Engineer: A phenylalanine in a loop of the target has three binder side chains gathered around it. The target is a cyanobacterial protein containing a putative transposase helix-turn-helix domain, and the binder is a nanobody.

The target sequence is: MLHKAVQVRLYPSQQQILLAQTFGRARWWWNYALNKSIGTYKQTGKRLGQLALNALLPKLKKAEDTCWLANCYSQVLQATTLNLTTAYKNFFDKRAGFPKFKSK

The starting design is: QVQLQESGGGLVQPGGSLRLSCAASGSTFSNYNMGWYRQPPGKQREWVATITTGGITFYADSVKGRFAISRDNAKNTVYLQMNDLKPEDTAVYYCNANSYYYDSWGQGTQVTVSS

Backbone model:
Amino acid sequence: MLHKAVQVRLYPSQQQILLAQTFGRARWWWNYALNKSIGTYKQTGKRLGQLALNALLPKLKKAEDTCWLANCYSQVLQATTLNLTTAYKNFFDKRAGFPKFKSK
Amino acid sequence: QVQLQESGGGLVQPGGSLRLSCAASGSTFSNYNMGWYRQPPGKQREWVATITTGGITFYADSVKGRFAISRDNAKNTVYLQMNDLKPEDTAVYYCNANSYYYDSWGQGTQVTVSS
């Protein structure tokens, strides 16, 4: 059983720091999920969907190198997954180019 | 980080061919997904082709079957072979190197397809 409650009272500078950390963590997850999708496509010819990508998160939250993901708002990580799968949909529907890694 | 320099652009008649090259320096080339983009006159830059670190290629529908992207990791170079060129292919072509840490662009090379 897993539950999490977060209460945040921030001064403006602390809010800016939290937002910057949130964007960096979302960027990391975007890049990880994109790299995993490229690898899966190479092996199977299919991309990972939203459910399959989100299913990676519980194991990553328990692993030593990526356990800091457990401190991220789940809605931010899930919105990032949705954004990536939307980028792939636009690519396959010929409305956009191949999705790119996000730097900085 | 990587520095990119395109070459091989020029003036060509419809139906002709050109091969663009993009030489990379300053970093490990094999760690980058490489791409070609183009900016037609008066239009927004658009994606043309991508080749991943593992050699998987993707193409825009407008160039599929006519253009071929390839990479030579020993020469730190990505190529775009452009065949059966059309006036609509007229643009400045940009090379892109993309990784987790860097998103680098070349200065562009002009391709003009005109009779």
């Amino acid at each position: 059983m897993l539950h999490k409650a977060v209460q945040v009272r921030l001064y403006p500078s602390q809010q800016q720091i939290l937002l910057a950390q949130t964007f960096g963590r979302a960027r990391w997850w975007w890049n990880y999920a994109l790299n995993k999708s490229i690898g899966t496509y190479k092996q199977t010819g299919k991309r990972l969907g939203q459910l399959a990508l989100n299913a990676l998160l519980p194991k990553l939250k328990k692993a030593e190198d990526t356990c800091w993901l457990a401190n991220c708002y789940s809605q931010v990580l899930q919105a990032t997954t949705l954004n990536l799968t939307t980028a792939y949909k636009n690519f396959f529907d010929k409305r956009a180019g191949f999705p790119k890694f996000k730097s900085k | 980080q990587v520095q990119l320099q395109e070459s091989g652009g020029g003036l060509v008649q419809p139906g002709g061919s050109l091969r663009l090259s993009c030489a990379a320096s300053g970093s490990t080339f094999s760690n980058y997904n490489m791409g070609w983009y183009r900016q037609p006159p008066g239009k927004q830059r658009e994606w043309v082709a991508t080749i991943t670190t593992g050699g998987i290629t993707f193409y825009a529908d407008s160039v599929k079957g006519r253009f071929a992207i390839s990479r030579d990791n020993a020469k730190n170079t990505v190529y775009l072979q452009m065949n059966d060129l059309k006036p609509e292919d007229t643009a400045v072509y940009y090379c892109n190197a993309n990784s987790y840490y860097y998103d680098s662009w070349g200065q562009g090379t002009q391709v003009t397809v005109s009779s």

How do they meet?

Analyst: Structures and effects on binding here are all computed, from a structure prediction model's judgment of the interface, and none is measured. Numbering runs sequentially along each chain, without an antibody scheme.

That phenylalanine is target F98, met by binder W47, T50 and F58. Nearby, binder I56 rests on target Y41 and K42. In CDR3, binder N98 and Y100 lie against target F101, with Y100 also reaching N31 and N35. Binder D61 and D103 form salt bridges with target K94 and K100, respectively.

Engineer: What does F58N, in CDR2, do in the first trial?

Analyst: By the model, it makes the nanobody much less likely to bind. The F58 ring lies against three target aromatics, Y41, F91 and F98, and with asparagine the binder has no reliable placement. A small polar amide probably cannot cover that hydrophobic surface.

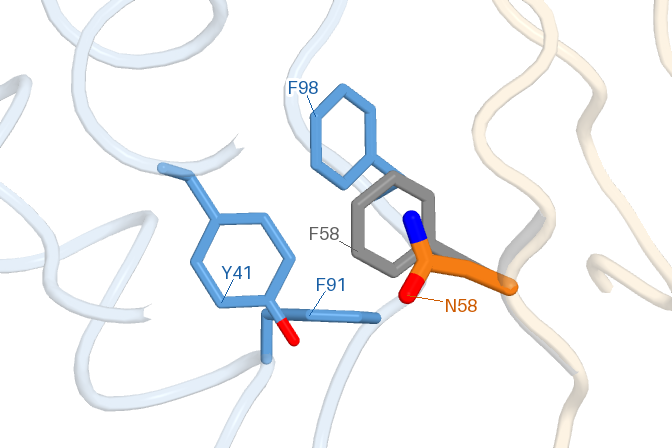
Binder F58N overlaid on the earlier pose beside target Y41, F91 and F98, with the old side chain gray, the new one orange and target residues blue. Only one of the repeated predictions is pictured each time, with dashes for its possible hydrogen bonds; the text counts only contacts that most of the models share.

Engineer: And Y102D, in CDR3?

Analyst: The model rates it more likely to bind, so it becomes the working design. Tyrosine and aspartate both just graze target S103, so the contacts do not explain the gain. A negative charge may suit this lysine-rich stretch of the target, though no new salt bridge appears.

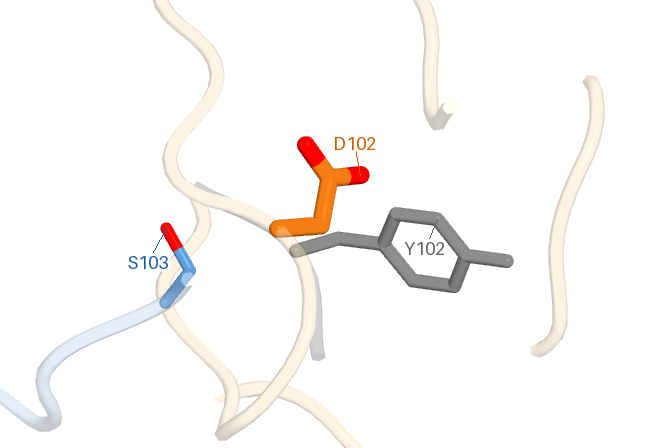
Binder Y102D beside target S103.

Engineer: What comes of F58V?

Analyst: Binding is far less likely than for the working design, by the model. The contacts with target Y41, F91 and F98 give way to an uncertain arrangement. Valine is hydrophobic, but presumably too short to span the three rings.

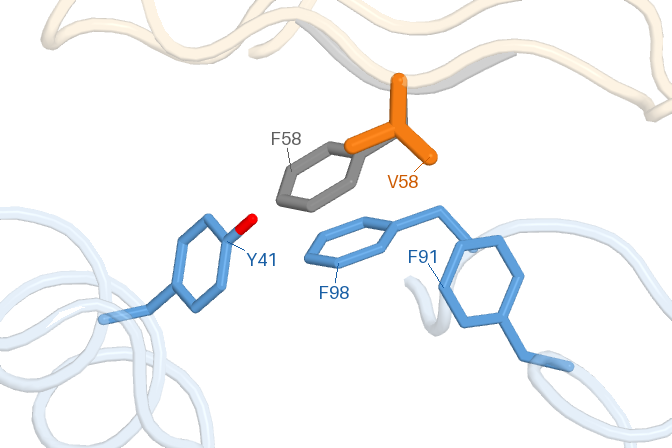
Binder F58V overlaid on the earlier pose, with target Y41, F91 and F98.

Engineer: How does N33Y fare, in CDR1?

Analyst: The model makes it much less likely to bind. Binder N33 only brushes target I38 and F101, yet with tyrosine no dependable complex emerges. A light contact need not mean spare room, and the ring may crowd this gap.

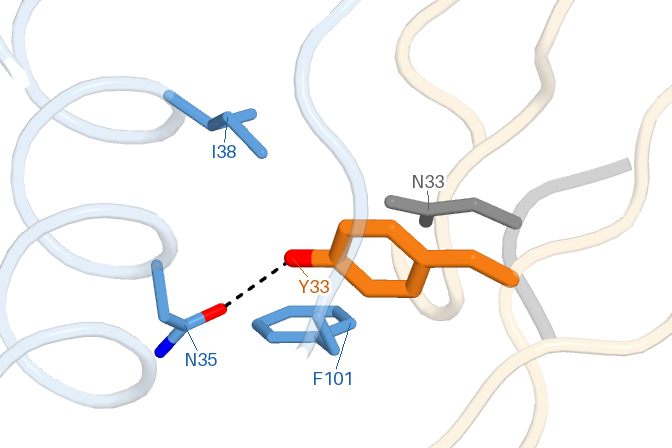
Binder N33Y near target N35, I38 and F101.

Engineer: What about N96Q, in CDR3?

Analyst: Predicted binding becomes far less likely. The asparagine makes only a glancing contact with target K100, and the glutamine variant cannot be placed with assurance. An extra methylene might disturb the base of the loop, but the contacts leave the cause open.

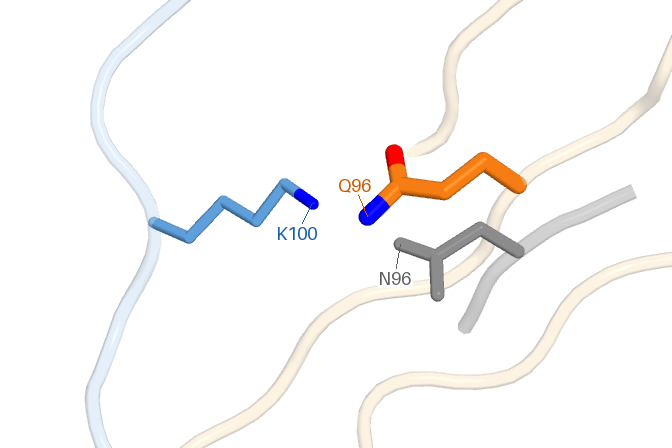
Binder N96Q beside target K100.

Engineer: Where does I56N, in CDR2, leave the design?

Analyst: Much less likely to bind, according to the model. Isoleucine rests against target Y41 and K42, while asparagine leaves the docking unresolved. A tyrosine ring and the hydrocarbon stem of a lysine probably favor a nonpolar neighbor.

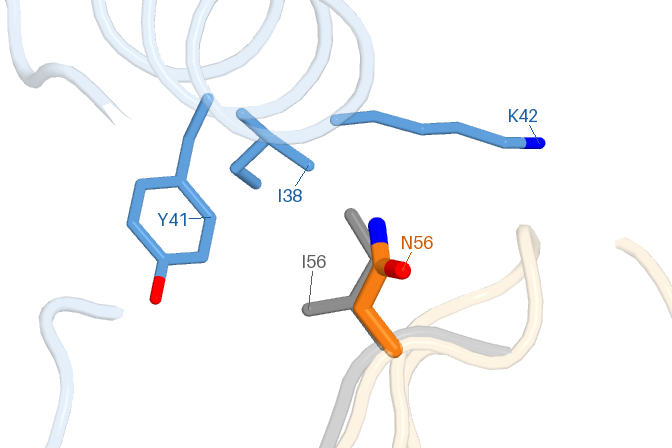
Binder I56N overlaid on the earlier pose, with target I38, Y41 and K42.

Engineer: What happens with G54S, in the same loop?

Analyst: The modelled chance of binding drops steeply. Glycine sits at the fringe of target K42, and with serine the model settles on no clear orientation. Glycine permits backbone angles that other residues resist, so the loop may depend on it for its shape.

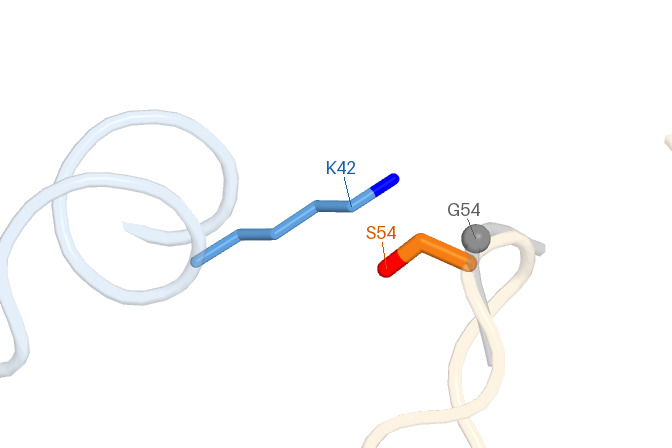
Binder G54S beside target K42.

Engineer: What is the call on F58I?

Analyst: It too is far less likely to bind, by the model. No trustworthy arrangement replaces the packing on target Y41, F91 and F98. Isoleucine is larger than valine, but it also branches next to the backbone and seems a poor stand-in for a flat ring.

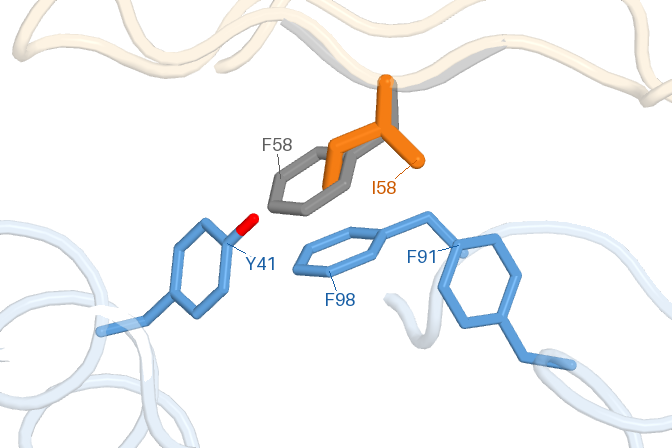
Binder F58I overlaid on the earlier pose, with target Y41, F91 and F98.

Engineer: And S99F, in CDR3?

Analyst: The prediction is that binding becomes much less likely. Serine skims target F101 and S103, whereas phenylalanine leaves the binder's position in doubt. The added bulk may displace the neighboring binder N98 and Y100, both of which lean on F101.

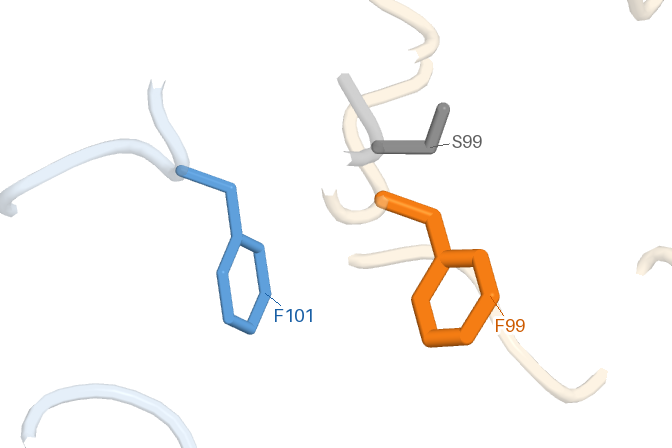
Binder S99F beside target F101.

Engineer: How does the model treat N98D, next door?

Analyst: As far less likely to bind. Binder N98 lies against target K100 and F101 and hydrogen-bonds to the F101 backbone, but aspartate yields no convincing complex. Despite its similar shape and the nearby lysine, it may fit poorly because it adds a charge and loses the amide's hydrogen bond donor.

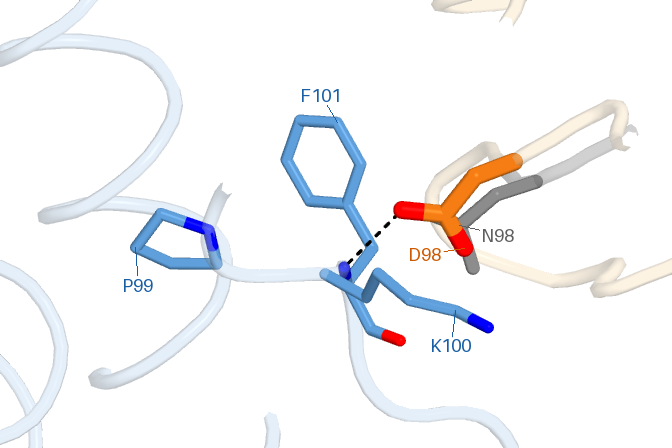
Binder N98D with target P99, K100 and F101.

Engineer: What does I56L do?

Analyst: This substitution makes binding more likely, by the model, and joins Y102D in the working design. Leucine keeps the contacts with target Y41 and K42, and the backbone of binder G54 gains a hydrogen bond to K42. Moving the branch point outward may let the loop settle closer while keeping the contact nonpolar.

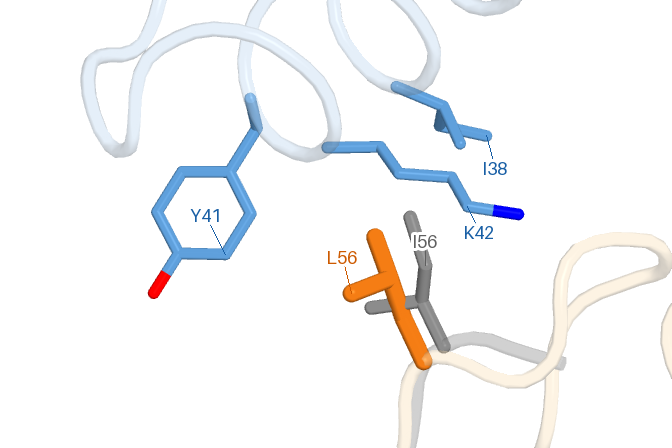
Binder I56L with target I38, Y41 and K42.

Engineer: And F58L, on that background?

Analyst: The model finds it less likely to bind than the working design. Leucine keeps target F98 but loses Y41 and F91, and binder T50 also loses its contact with F98. It appears to fill only part of the space that the ring occupies.

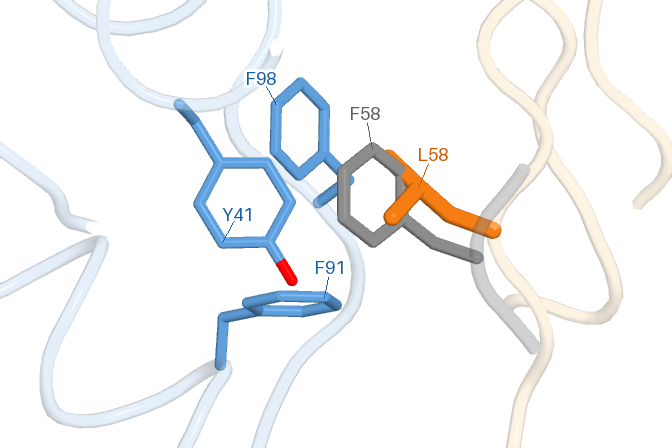
Binder F58L with target Y41, F91 and F98.

Engineer: What is the result for F58Y?

Analyst: It is much less likely to bind, in the model's estimate. Tyrosine still meets target F91 and F98, but the binder shifts, and both this residue and binder L56 lose target Y41. The hydroxyl is the only addition, which suggests the site has little room for a polar group at the ring's tip.

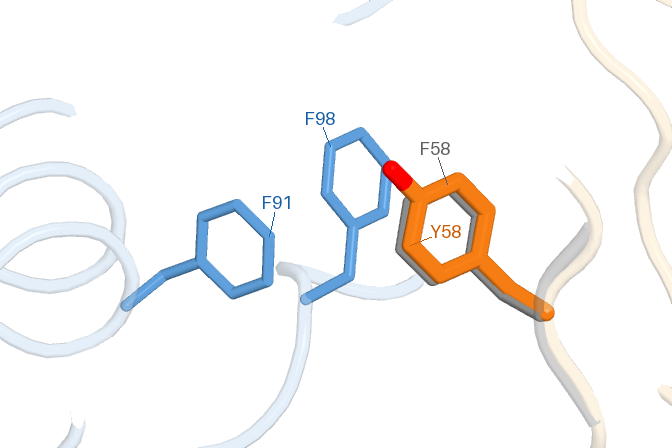
Binder F58Y with target F91 and F98, the old binder overlaid on the new pose.

Engineer: How does N98Q come out?

Analyst: Binding looks far less likely to the model. The packing on target K100 and F101 and the bond to the F101 backbone give way to an ill-defined complex. Glutamine keeps the amide but holds it farther out. Taken with N98D, this suggests that both length and chemistry matter.

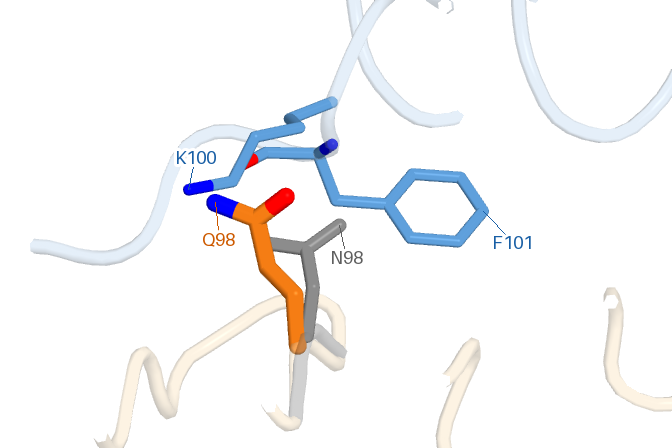
Binder N98Q overlaid on the earlier pose, with target K100 and F101.

Engineer: What about F58Q?

Analyst: By the model, the likelihood of binding falls sharply. The variant has no secure placement against target Y41, F91 and F98. Glutamine reaches farther than asparagine, but probably brings the same mismatch of a polar amide among aromatic rings.

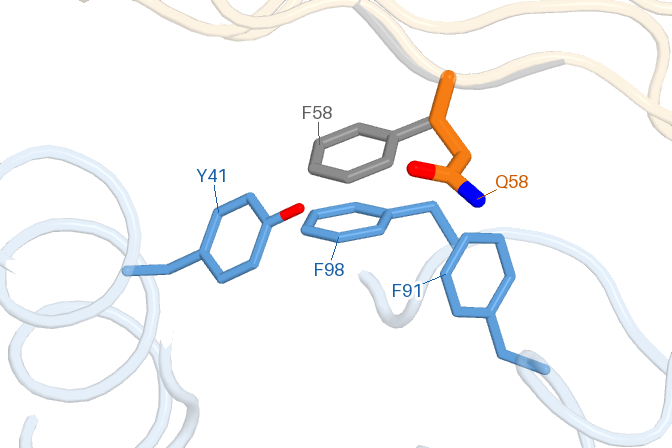
Binder F58Q overlaid on the earlier pose, with target Y41, F91 and F98.

Engineer: And F58M?

Analyst: Methionine also leaves the design much less likely to bind in the prediction. The model cannot locate the binder reliably once the ring against target Y41, F91 and F98 is gone. A long nonpolar chain apparently does not replace a broad, rigid face.

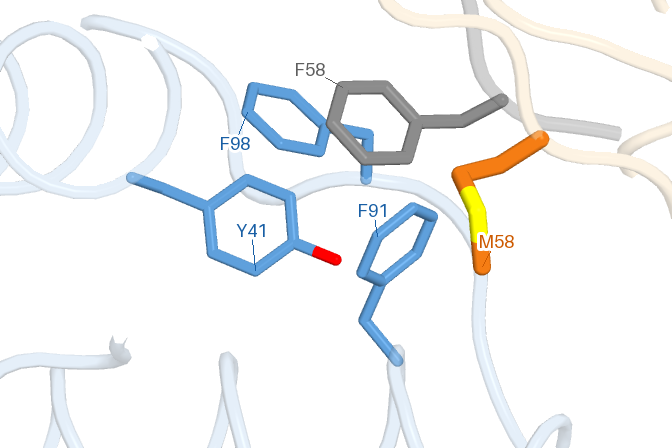
Binder F58M with target Y41, F91 and F98.

Engineer: What does L56R bring?

Analyst: A design that the model considers far less likely to bind. Leucine sits against target Y41 and K42, and with arginine the docking becomes uncertain. A positive charge beside K42 may be repelled, and as with asparagine, a compact nonpolar contact is given up.

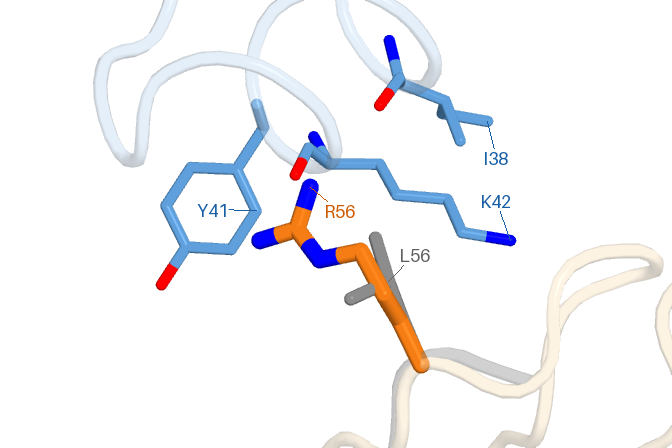
Binder L56R overlaid on the earlier pose, with target I38, Y41 and K42.

Engineer: How does Y100W fare, in CDR3?

Analyst: It is more likely to bind, by the model, and is carried into the working design. Just before this substitution, the tyrosine contacts only target N31 and F101. Tryptophan keeps both and adds W28, Y32 and N35. Its larger ring system plausibly covers more of the helix face, including two further aromatics.

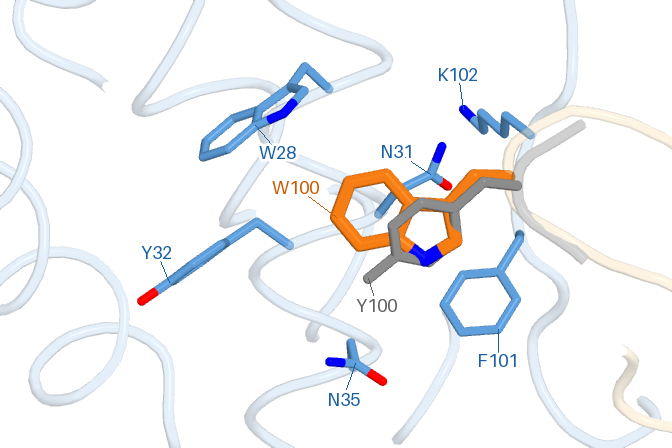
Binder Y100W with target W28, N31, Y32, N35, F101 and K102.

Engineer: Which design is best overall?

Analyst: The one carrying I56L, Y100W and Y102D. It has a confidently predicted interface and is much more likely to bind than the start, by the model.

Its sequence is: QVQLQESGGGLVQPGGSLRLSCAASGSTFSNYNMGWYRQPPGKQREWVATITTGGLTFYADSVKGRFAISRDNAKNTVYLQMNDLKPEDTAVYYCNANSWYDDSWGQGTQVTVSS

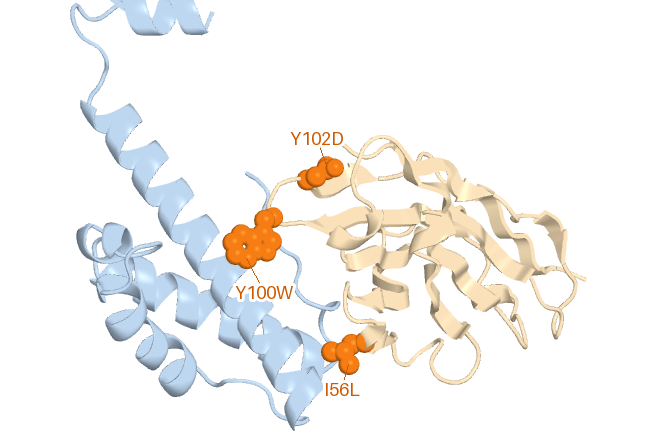
The whole final complex, with the target pale blue, the binder pale orange and the side chains that differ from the start as orange spheres.

Engineer: So what does this target want from a binder?

Analyst: The predictions favor nonpolar packing on two aromatic patches. At target Y41, F91 and F98, they prefer phenylalanine at binder position 58 over every replacement tried, even tyrosine. Beside it, leucine at 56 suits target Y41 and K42, with glycine at 54 offering a backbone hydrogen bond. At the other patch, from target W28 to N35 together with F101, they favor a broad tryptophan at binder 100, plus asparagine at 98 to bond to the target backbone.

Binder W47, T50 and T52 add packing, and D61 and D103 pair with target lysines, though no trial tests these five. Aspartate is preferred to tyrosine at binder 102, for reasons that remain unclear.

The predictions argue against polar or positive side chains at binder 56, and against a negative charge or extra length at 98. They also disfavor the larger residues tried at binder 33, 54, 96 and 99, where the original residues make only slight contact in the starting design yet appear hard to replace.